The target is TsaE, a tRNA threonylcarbamoyladenosine biosynthesis protein from Gammaproteobacteria. The site brings together its N-terminal strand, the helix that follows, and the end of its C-terminal helix.

Target sequence: MLTNSLYLDDEAATLEFGKVLAKATFQNPASSVASAAAESGIPSVGGVIHLHGDLGAGKTSLTRGLMRGYGYEGAVKSPTYTLVEPYEFKYCNIYHFDLYRLSDPEEVEYLGTDDYFAASNLCIFEWAERGSNIIPPADLRINIELEGTGRRLSCQSLSEKGELIAKRLWN

The binder is a nanobody of 116 residues, starting as: EVQLVESGGGLVQPGRSLTLSCAASGFTFSVYRMGWYRQAPGKQRELVAAILGESTRYADSVKGRFTISRDNAKNSIYLQMNSLRPEDTALYYCAARDLLTGEDYWGQGTQVTVSS

Computed backbone of the complex, before any changes:
Amino acid sequence: MLTNSLYLDDEAATLEFGKVLAKATFQNPASSVASAAAESGIPSVGGVIHLHGDLGAGKTSLTRGLMRGYGYEGAVKSPTYTLVEPYEFKYCNIYHFDLYRLSDPEEVEYLGTDDYFAASNLCIFEWAERGSNIIPPADLRINIELEGTGRRLSCQSLSEKGELIAKRLWN
Amino acid sequence: EVQLVESGGGLVQPGRSLTLSCAASGFTFSVYRMGWYRQAPGKQRELVAAILGESTRYADSVKGRFTISRDNAKNSIYLQMNSLRPEDTALYYCAARDLLTGEDYWGQGTQVTVSS
Repeated sequence: MLTNSLYLDDEAATLEFGKVLAKATFQNPASSVASAAAESGIPSVGGVIHLHGDLGAGKTSLTRGLMRGYGYEGAVKSPTYTLVEPYEFKYCNIYHFDLYRLSDPEEVEYLGTDDYFAASNLCIFEWAERGSNIIPPADLRINIELEGTGRRLSCQSLSEKGELIAKRLWN
Repeated sequence: EVQLVESGGGLVQPGRSLTLSCAASGFTFSVYRMGWYRQAPGKQRELVAAILGESTRYADSVKGRFTISRDNAKNSIYLQMNSLRPEDTALYYCAARDLLTGEDYWGQGTQVTVSS
């Protein structure tokens, strides 16, 4: 289990780190973010990322950066009322969950979660603690907290896949 | 354009200390992996210390003696070198890696010479 942290000066830095995180999840880590955009995506190692942090701390900005890293240029908003927003790419799908309003654990099951967990797909859960007994265990747990005028991001790897991604980021 | 400027090198006696500084410009400092490398005459360039955020990494030969740090407000990293030995004599380079592109940027180096 590996824990790493960094300070992000502002929302723009949070978005940029999201792109770095996306690159760390590419099957071929030598591939560039520009190449992913040109090909409408790139193969992913997949995985489950749990995002923790208070409202406004930057969870959605990090997620937006990750989507930009895979070539998506549209709006990225937290799906607070719909629970999940799919982002479909040529070689993988990315699913963005927001469990803030989760009241019944079975709501997650009705969304067809088995399809989301295909090996090449990424699942990003905001407010993951609200669904801790229902959602898959994390490969990476990321905590974002306001600190001064910026954010403190910490990343804990919780699986072999999580350790692979974290080593690409910090090593 | 990315620029890295080292300073603080010099001639010192064994057992003494030096602090190296690297001023960085031309990039968003907080998301680059920064580091110090060194190259002794006739040797390959080797990692001394690296930093990304608060996560640090050191070569085995310098653990416990050297400390890398960063000051984001000044866009700078530092290498505190304690208990210097003659084998630490080398040209010390500041380096930055752009984590999005994988490109490495290098300063011109600052000489550290440890001798009696």

Residues are numbered sequentially along each chain, not by an antibody scheme. Initially, the binder's CDR2 lies against the target's strand and Trp170, CDR1 reaches the C-terminus, and CDR3 rests on the helix at Lys19 and Val20. Every structure and every effect on binding here is computed, not measured.

Is the binder predicted to be weaker or stronger after changing leucine 52 to phenylalanine?

Result: Stronger, as modelled. In CDR2, Leu52 touches only the target's Trp170, whereas Phe52 also reaches Leu6, Phe17 and Leu169. The larger ring probably fills a hydrophobic pocket between the strand and the helices more completely. Binder Glu54 also settles against target Ser5, and this variant becomes the current lead.

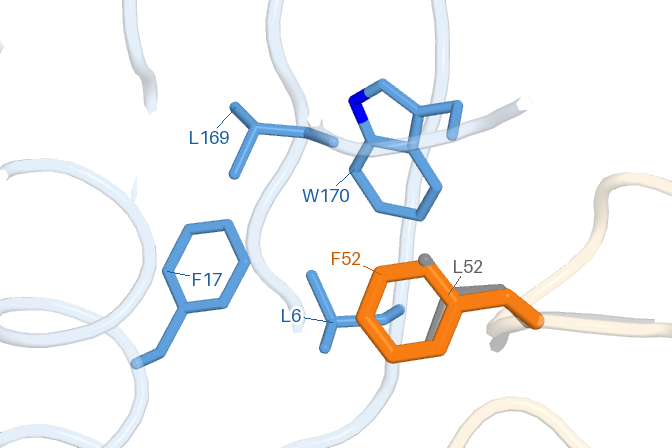
Leucine 52 to phenylalanine, with the old side chain gray, the new one orange, and target Leu6, Phe17, Leu169 and Trp170 blue. Here and below, any dashes link polar atoms that lie close in one sampled model; the description keeps to bonds found in a majority of the models.

If you tried glutamate 54 to leucine in the binder, what would you anticipate?

Result: A large decline in predicted binding. Glu54, in CDR2, pairs its backbone with that of target Ser5 and forms a salt bridge with target Arg152. With leucine, the binder cannot be placed reliably, which suggests that this polar strand edge is a poor home for a hydrocarbon side chain. The lead is unchanged.

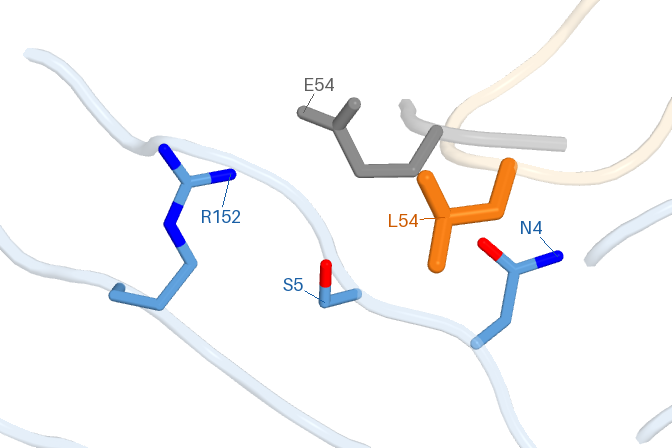
Glutamate 54 to leucine, with target Asn4, Ser5 and Arg152.

Does changing the binder's serine 55 to tyrosine damage predicted binding?

Result: It does; modelled binding suffers. Ser55, also in CDR2, hydrogen-bonds to target Asn4 and touches Trp170. Tyrosine lies against both but gives up the hydrogen bond, a plausible source of the loss. A new bond from the backbone of binder Leu100 to target Lys23 evidently does not compensate, so serine stays.

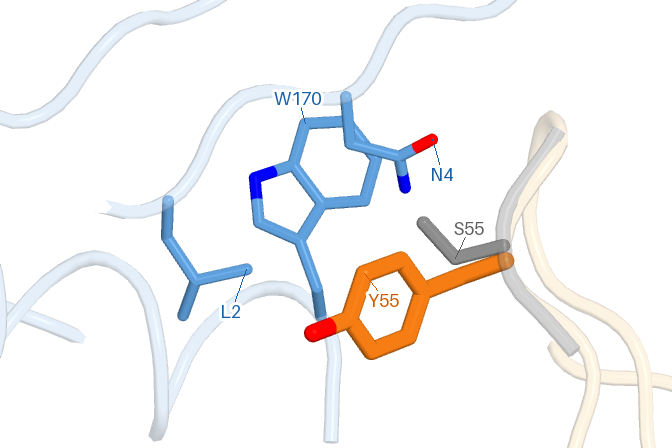
Serine 55 to tyrosine, with target Leu2, Asn4 and Trp170.

How does the serine 55 to isoleucine variant compare with the current lead in predicted affinity?

Result: It falls far short, and no dependable binding arrangement emerges. Isoleucine has no hydroxyl to offer target Asn4, and its branching close to the backbone may crowd the loop. Size alone is an unlikely explanation, since the larger tyrosine does less harm. The substitution is dropped.

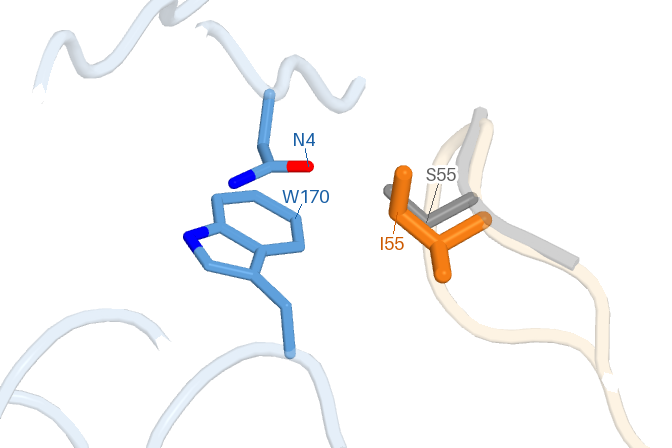
Serine 55 to isoleucine, with target Asn4 and Trp170.

Weaker or stronger in prediction: the binder with both phenylalanine 52 to tyrosine and glutamate 54 to aspartate?

Result: Stronger, by computation. Tyr52 keeps target Phe17, Leu169 and Trp170 within reach, though not Leu6. The shorter Asp54 preserves the backbone pairing with target Ser5 and the salt bridge to Arg152, and adds a side-chain hydrogen bond to Ser5. Binder Val31 also gains contact with target Val20. This step cannot apportion credit between the substitutions, and both enter the lead.

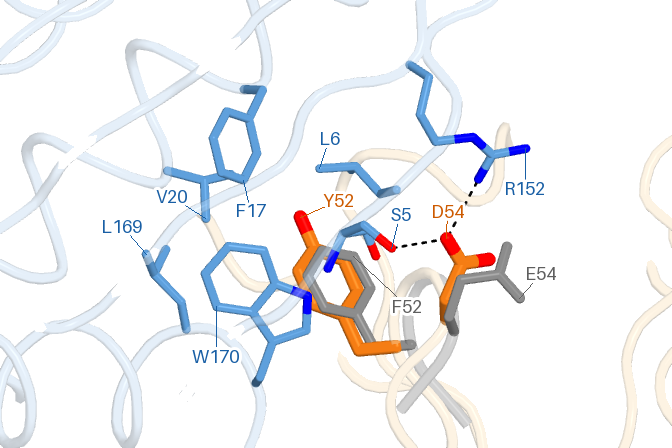
Phenylalanine 52 to tyrosine and glutamate 54 to aspartate, with target Ser5, Phe17, Arg152, Leu169 and Trp170.

What would you expect from changing the binder's leucine 100 to aspartate?

Result: A steep decline in predicted binding. Leu100, in CDR3, rests against Lys19 and Val20 on the target's helix. An acid might seem a good partner for that lysine, but the variant has no trustworthy placement. The position probably needs nonpolar contact with the valine and the lysine's hydrocarbon stem. Leucine stays.

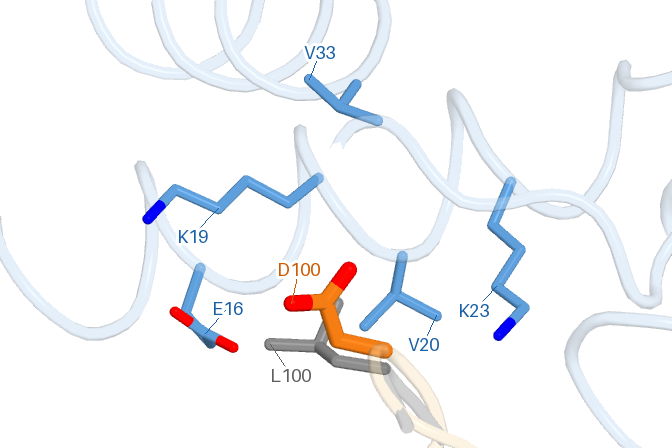
Leucine 100 to aspartate, with target Glu16, Lys19, Val20, Lys23 and Val33.

Is aspartate 54 to glutamine in the binder predicted to harm binding?

Result: It is; computed binding weakens. Glutamine maintains the backbone pairing with target Ser5 and gains a hydrogen bond to Asn4, but being neutral it forms no salt bridge with Arg152. Bonds from binder Arg33 to target Leu169 and from binder Ser55 to target Asn4 also disappear, so charge may be only part of the cost. The lead keeps aspartate.

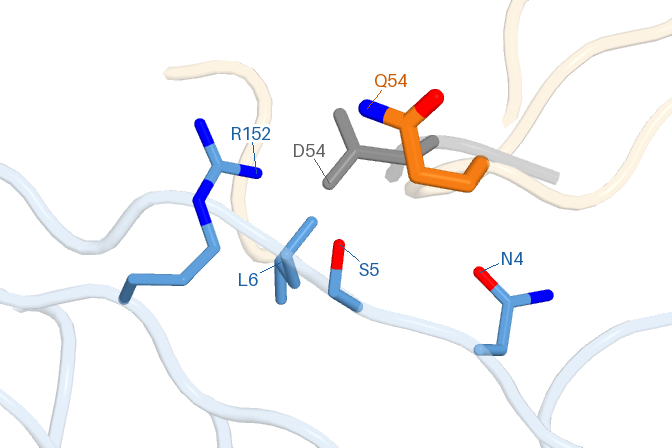
Aspartate 54 to glutamine, with target Asn4, Ser5, Leu6 and Arg152.

Where does the tyrosine 52 to tryptophan variant stand against the current lead in modelled affinity?

Result: Far below it. Tyr52 fits among target Phe17, Leu169 and Trp170, while the tryptophan variant finds no convincing pose. A pocket that accepts phenylalanine or tyrosine may be too small, or unsuitably shaped, for a fused double ring. Tyrosine is retained.

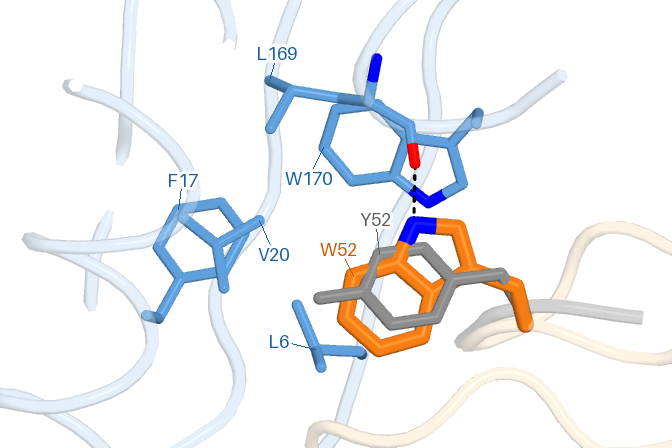
Tyrosine 52 to tryptophan, with target Leu6, Phe17, Val20, Leu169 and Trp170.

Does arginine 33 to tryptophan make the modelled binder weaker or stronger?

Result: Much weaker, in prediction. Arg33, in CDR1, hydrogen-bonds to the backbone of target Arg168 and Leu169. The end of a helix exposes carbonyl oxygens, which likely suit a long, positively charged donor. Tryptophan makes no lasting contact, and binder Tyr52 loses touch with target Phe17. Arginine remains in the lead.

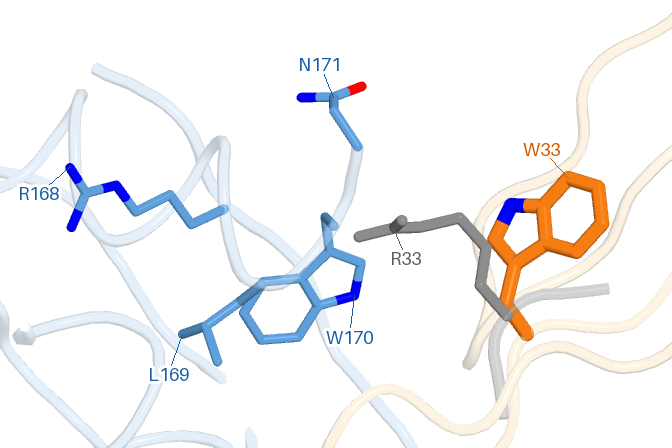
Arginine 33 to tryptophan, with target Arg168, Leu169, Trp170 and Asn171.

If you changed the binder's aspartate 54 to valine, what outcome would you anticipate?

Result: A large drop in predicted binding, with no reliably placed complex. Valine's side chain can neither hydrogen-bond to target Ser5 nor pair with Arg152. Together with the earlier leucine result, this points to a need for polarity here. The substitution is set aside.

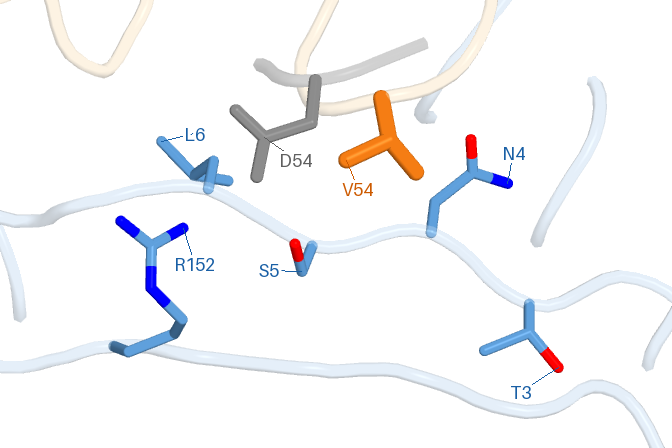
Aspartate 54 to valine, with target Thr3, Asn4, Ser5, Leu6 and Arg152.

Does valine 31 to tyrosine in the binder impair computed binding?

Result: It does; predicted binding falls. Val31, in CDR1, sits against Glu16 and Val20 on the target's helix, and tyrosine holds on to Glu16 alone. The compact side chain seems better able to make close hydrophobic contact with Val20, and the lead keeps it.

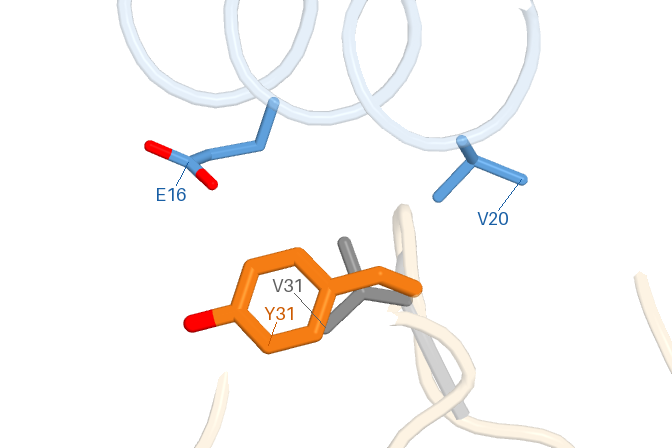
Valine 31 to tyrosine, with target Glu16 and Val20.

How does the threonine 56 to isoleucine variant compare with the current lead in expected affinity?

Result: It outperforms the lead in prediction and replaces it. Neither side chain at this CDR2 position touches the target consistently. Nearby, binder Tyr52 trades target Leu169 for Leu6, while binder Asp54 gains packing and a hydrogen bond with target Asn4 but loses its salt bridge to Arg152. Binder Arg33 loses its bond to Leu169. The loop may be reseating, but these mixed changes do not clearly explain the gain.

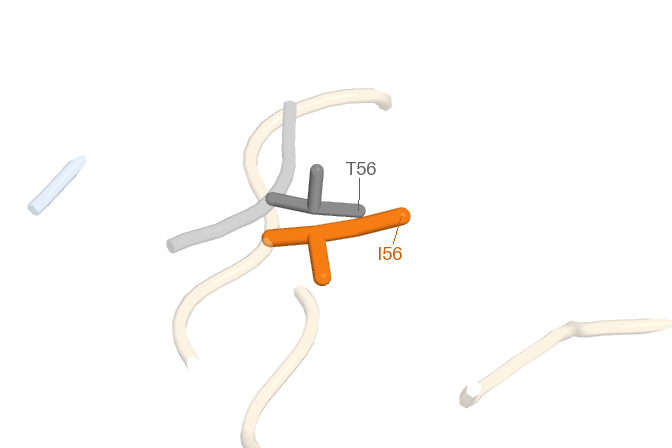
Threonine 56 to isoleucine, with no target residue near enough to be drawn.

Weaker or stronger in prediction: the binder with both valine 31 to lysine and aspartate 54 to leucine?

Result: Much weaker, as computed, and without a credible pose. The pair puts a charge where Val31 meets target Glu16 and Val20, and removes the carboxylate that bonds to target Asn4 and Ser5. Leucine at 54 is very damaging alone in an earlier lead and may be sufficient here, so the lysine's effect is unknown. Neither is kept.

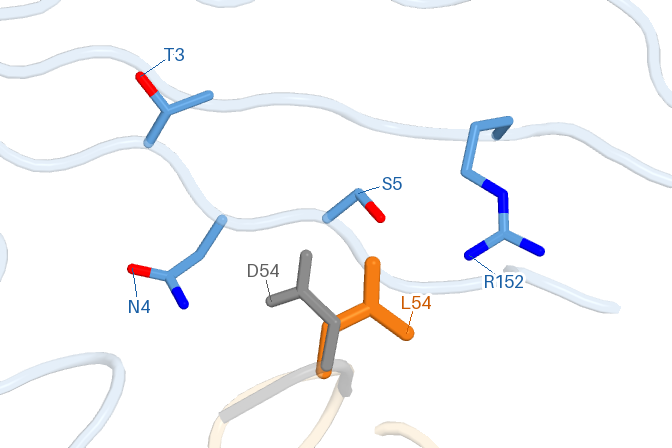
Aspartate 54 to leucine, with the variant laid onto the earlier design's pose beside target Thr3, Asn4, Ser5 and Arg152.

What would you expect if you tried aspartate 104 to phenylalanine in the binder?

Result: Essentially no change in predicted binding. Neither residue at this CDR3 position stays in contact with the target, which probably explains why such different chemistry matters so little. The lead stays as it is.

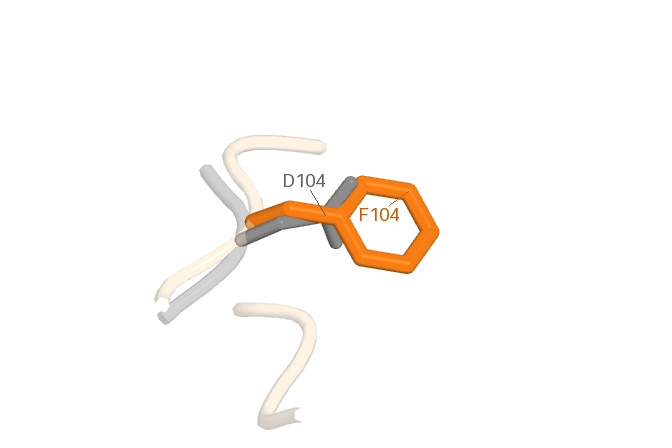
Aspartate 104 to phenylalanine, with no target residue close enough to show.

Does returning the binder's aspartate 54 to glutamate damage predicted binding?

Result: It does; modelled binding suffers. Glutamate restores the salt bridge with target Arg152, and binder Arg33 regains its bond to target Leu169. However, the side-chain hydrogen bonds to target Asn4 and Ser5 are lost. In this lead, close bonding to the strand appears to be worth more than reaching the arginine. Aspartate stays.

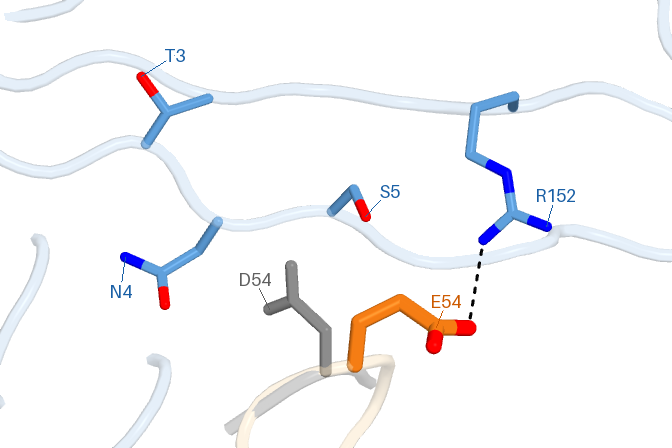
Aspartate 54 to glutamate, with target Thr3, Asn4, Ser5 and Arg152.

How does a binder with serine 30 to isoleucine and arginine 57 to glutamine compare with the current lead in predicted affinity?

Result: It matches the lead closely. In CDR1, Ser30 touches target Ala13, whereas Ile30 meets Leu6, Leu8 and Glu16. Position 57 in CDR2 only grazes target Asn171 either way, and binder Leu100 gains a backbone hydrogen bond with target Val33. The added contacts bring no clear net benefit, and neither substitution is carried forward.

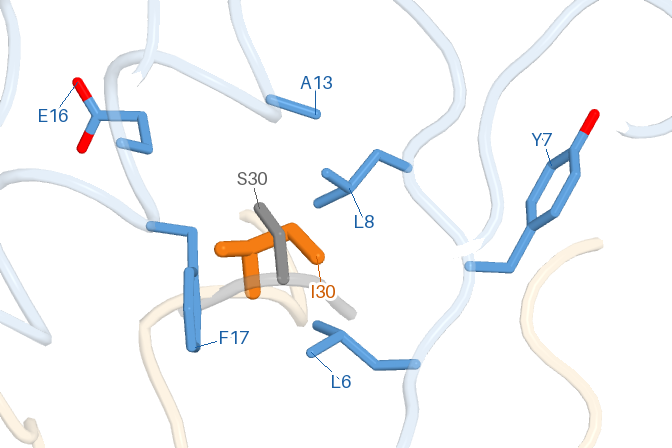
Serine 30 to isoleucine, with target Leu6, Leu8, Ala13 and Glu16.

The best design overall carries leucine 52 to tyrosine, glutamate 54 to aspartate and threonine 56 to isoleucine. It is predicted to bind far better than the starting nanobody, with moderate confidence in the modelled interface.

Final sequence: EVQLVESGGGLVQPGRSLTLSCAASGFTFSVYRMGWYRQAPGKQRELVAAIYGDSIRYADSVKGRFTISRDNAKNSIYLQMNSLRPEDTALYYCAARDLLTGEDYWGQGTQVTVSS

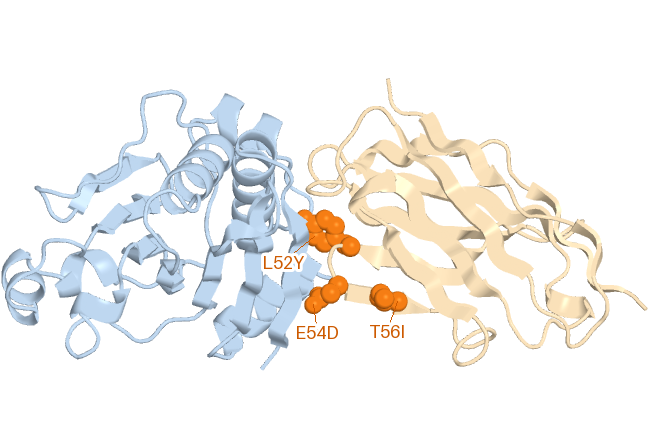
The whole final complex, with the target pale blue, the binder pale orange, and side chains that differ from the start as orange spheres.

Against this target, the predictions favor an interface centered on CDR2. Binder position 52 does best with a single aromatic ring, phenylalanine or tyrosine, among target Leu6, Phe17 and Trp170. Position 54 favors an acid, particularly aspartate, bonding to the target's strand at Asn4 and Ser5. Position 55 favors the small, polar serine, which in the final design bonds to the backbone of target Trp170. Isoleucine at 56 helps, apparently indirectly.

Around this core, the binder's aliphatic Val31, Leu99 and Leu100 cover the target's helix at Val20. Arginine is strongly preferred to tryptophan at binder position 33, although its bonds to the target's C-terminal helix do not persist in the final model. The predictions argue against tryptophan at 52, hydrophobic residues or glutamine at 54, tyrosine or isoleucine at 55, tyrosine at 31, and aspartate at 100.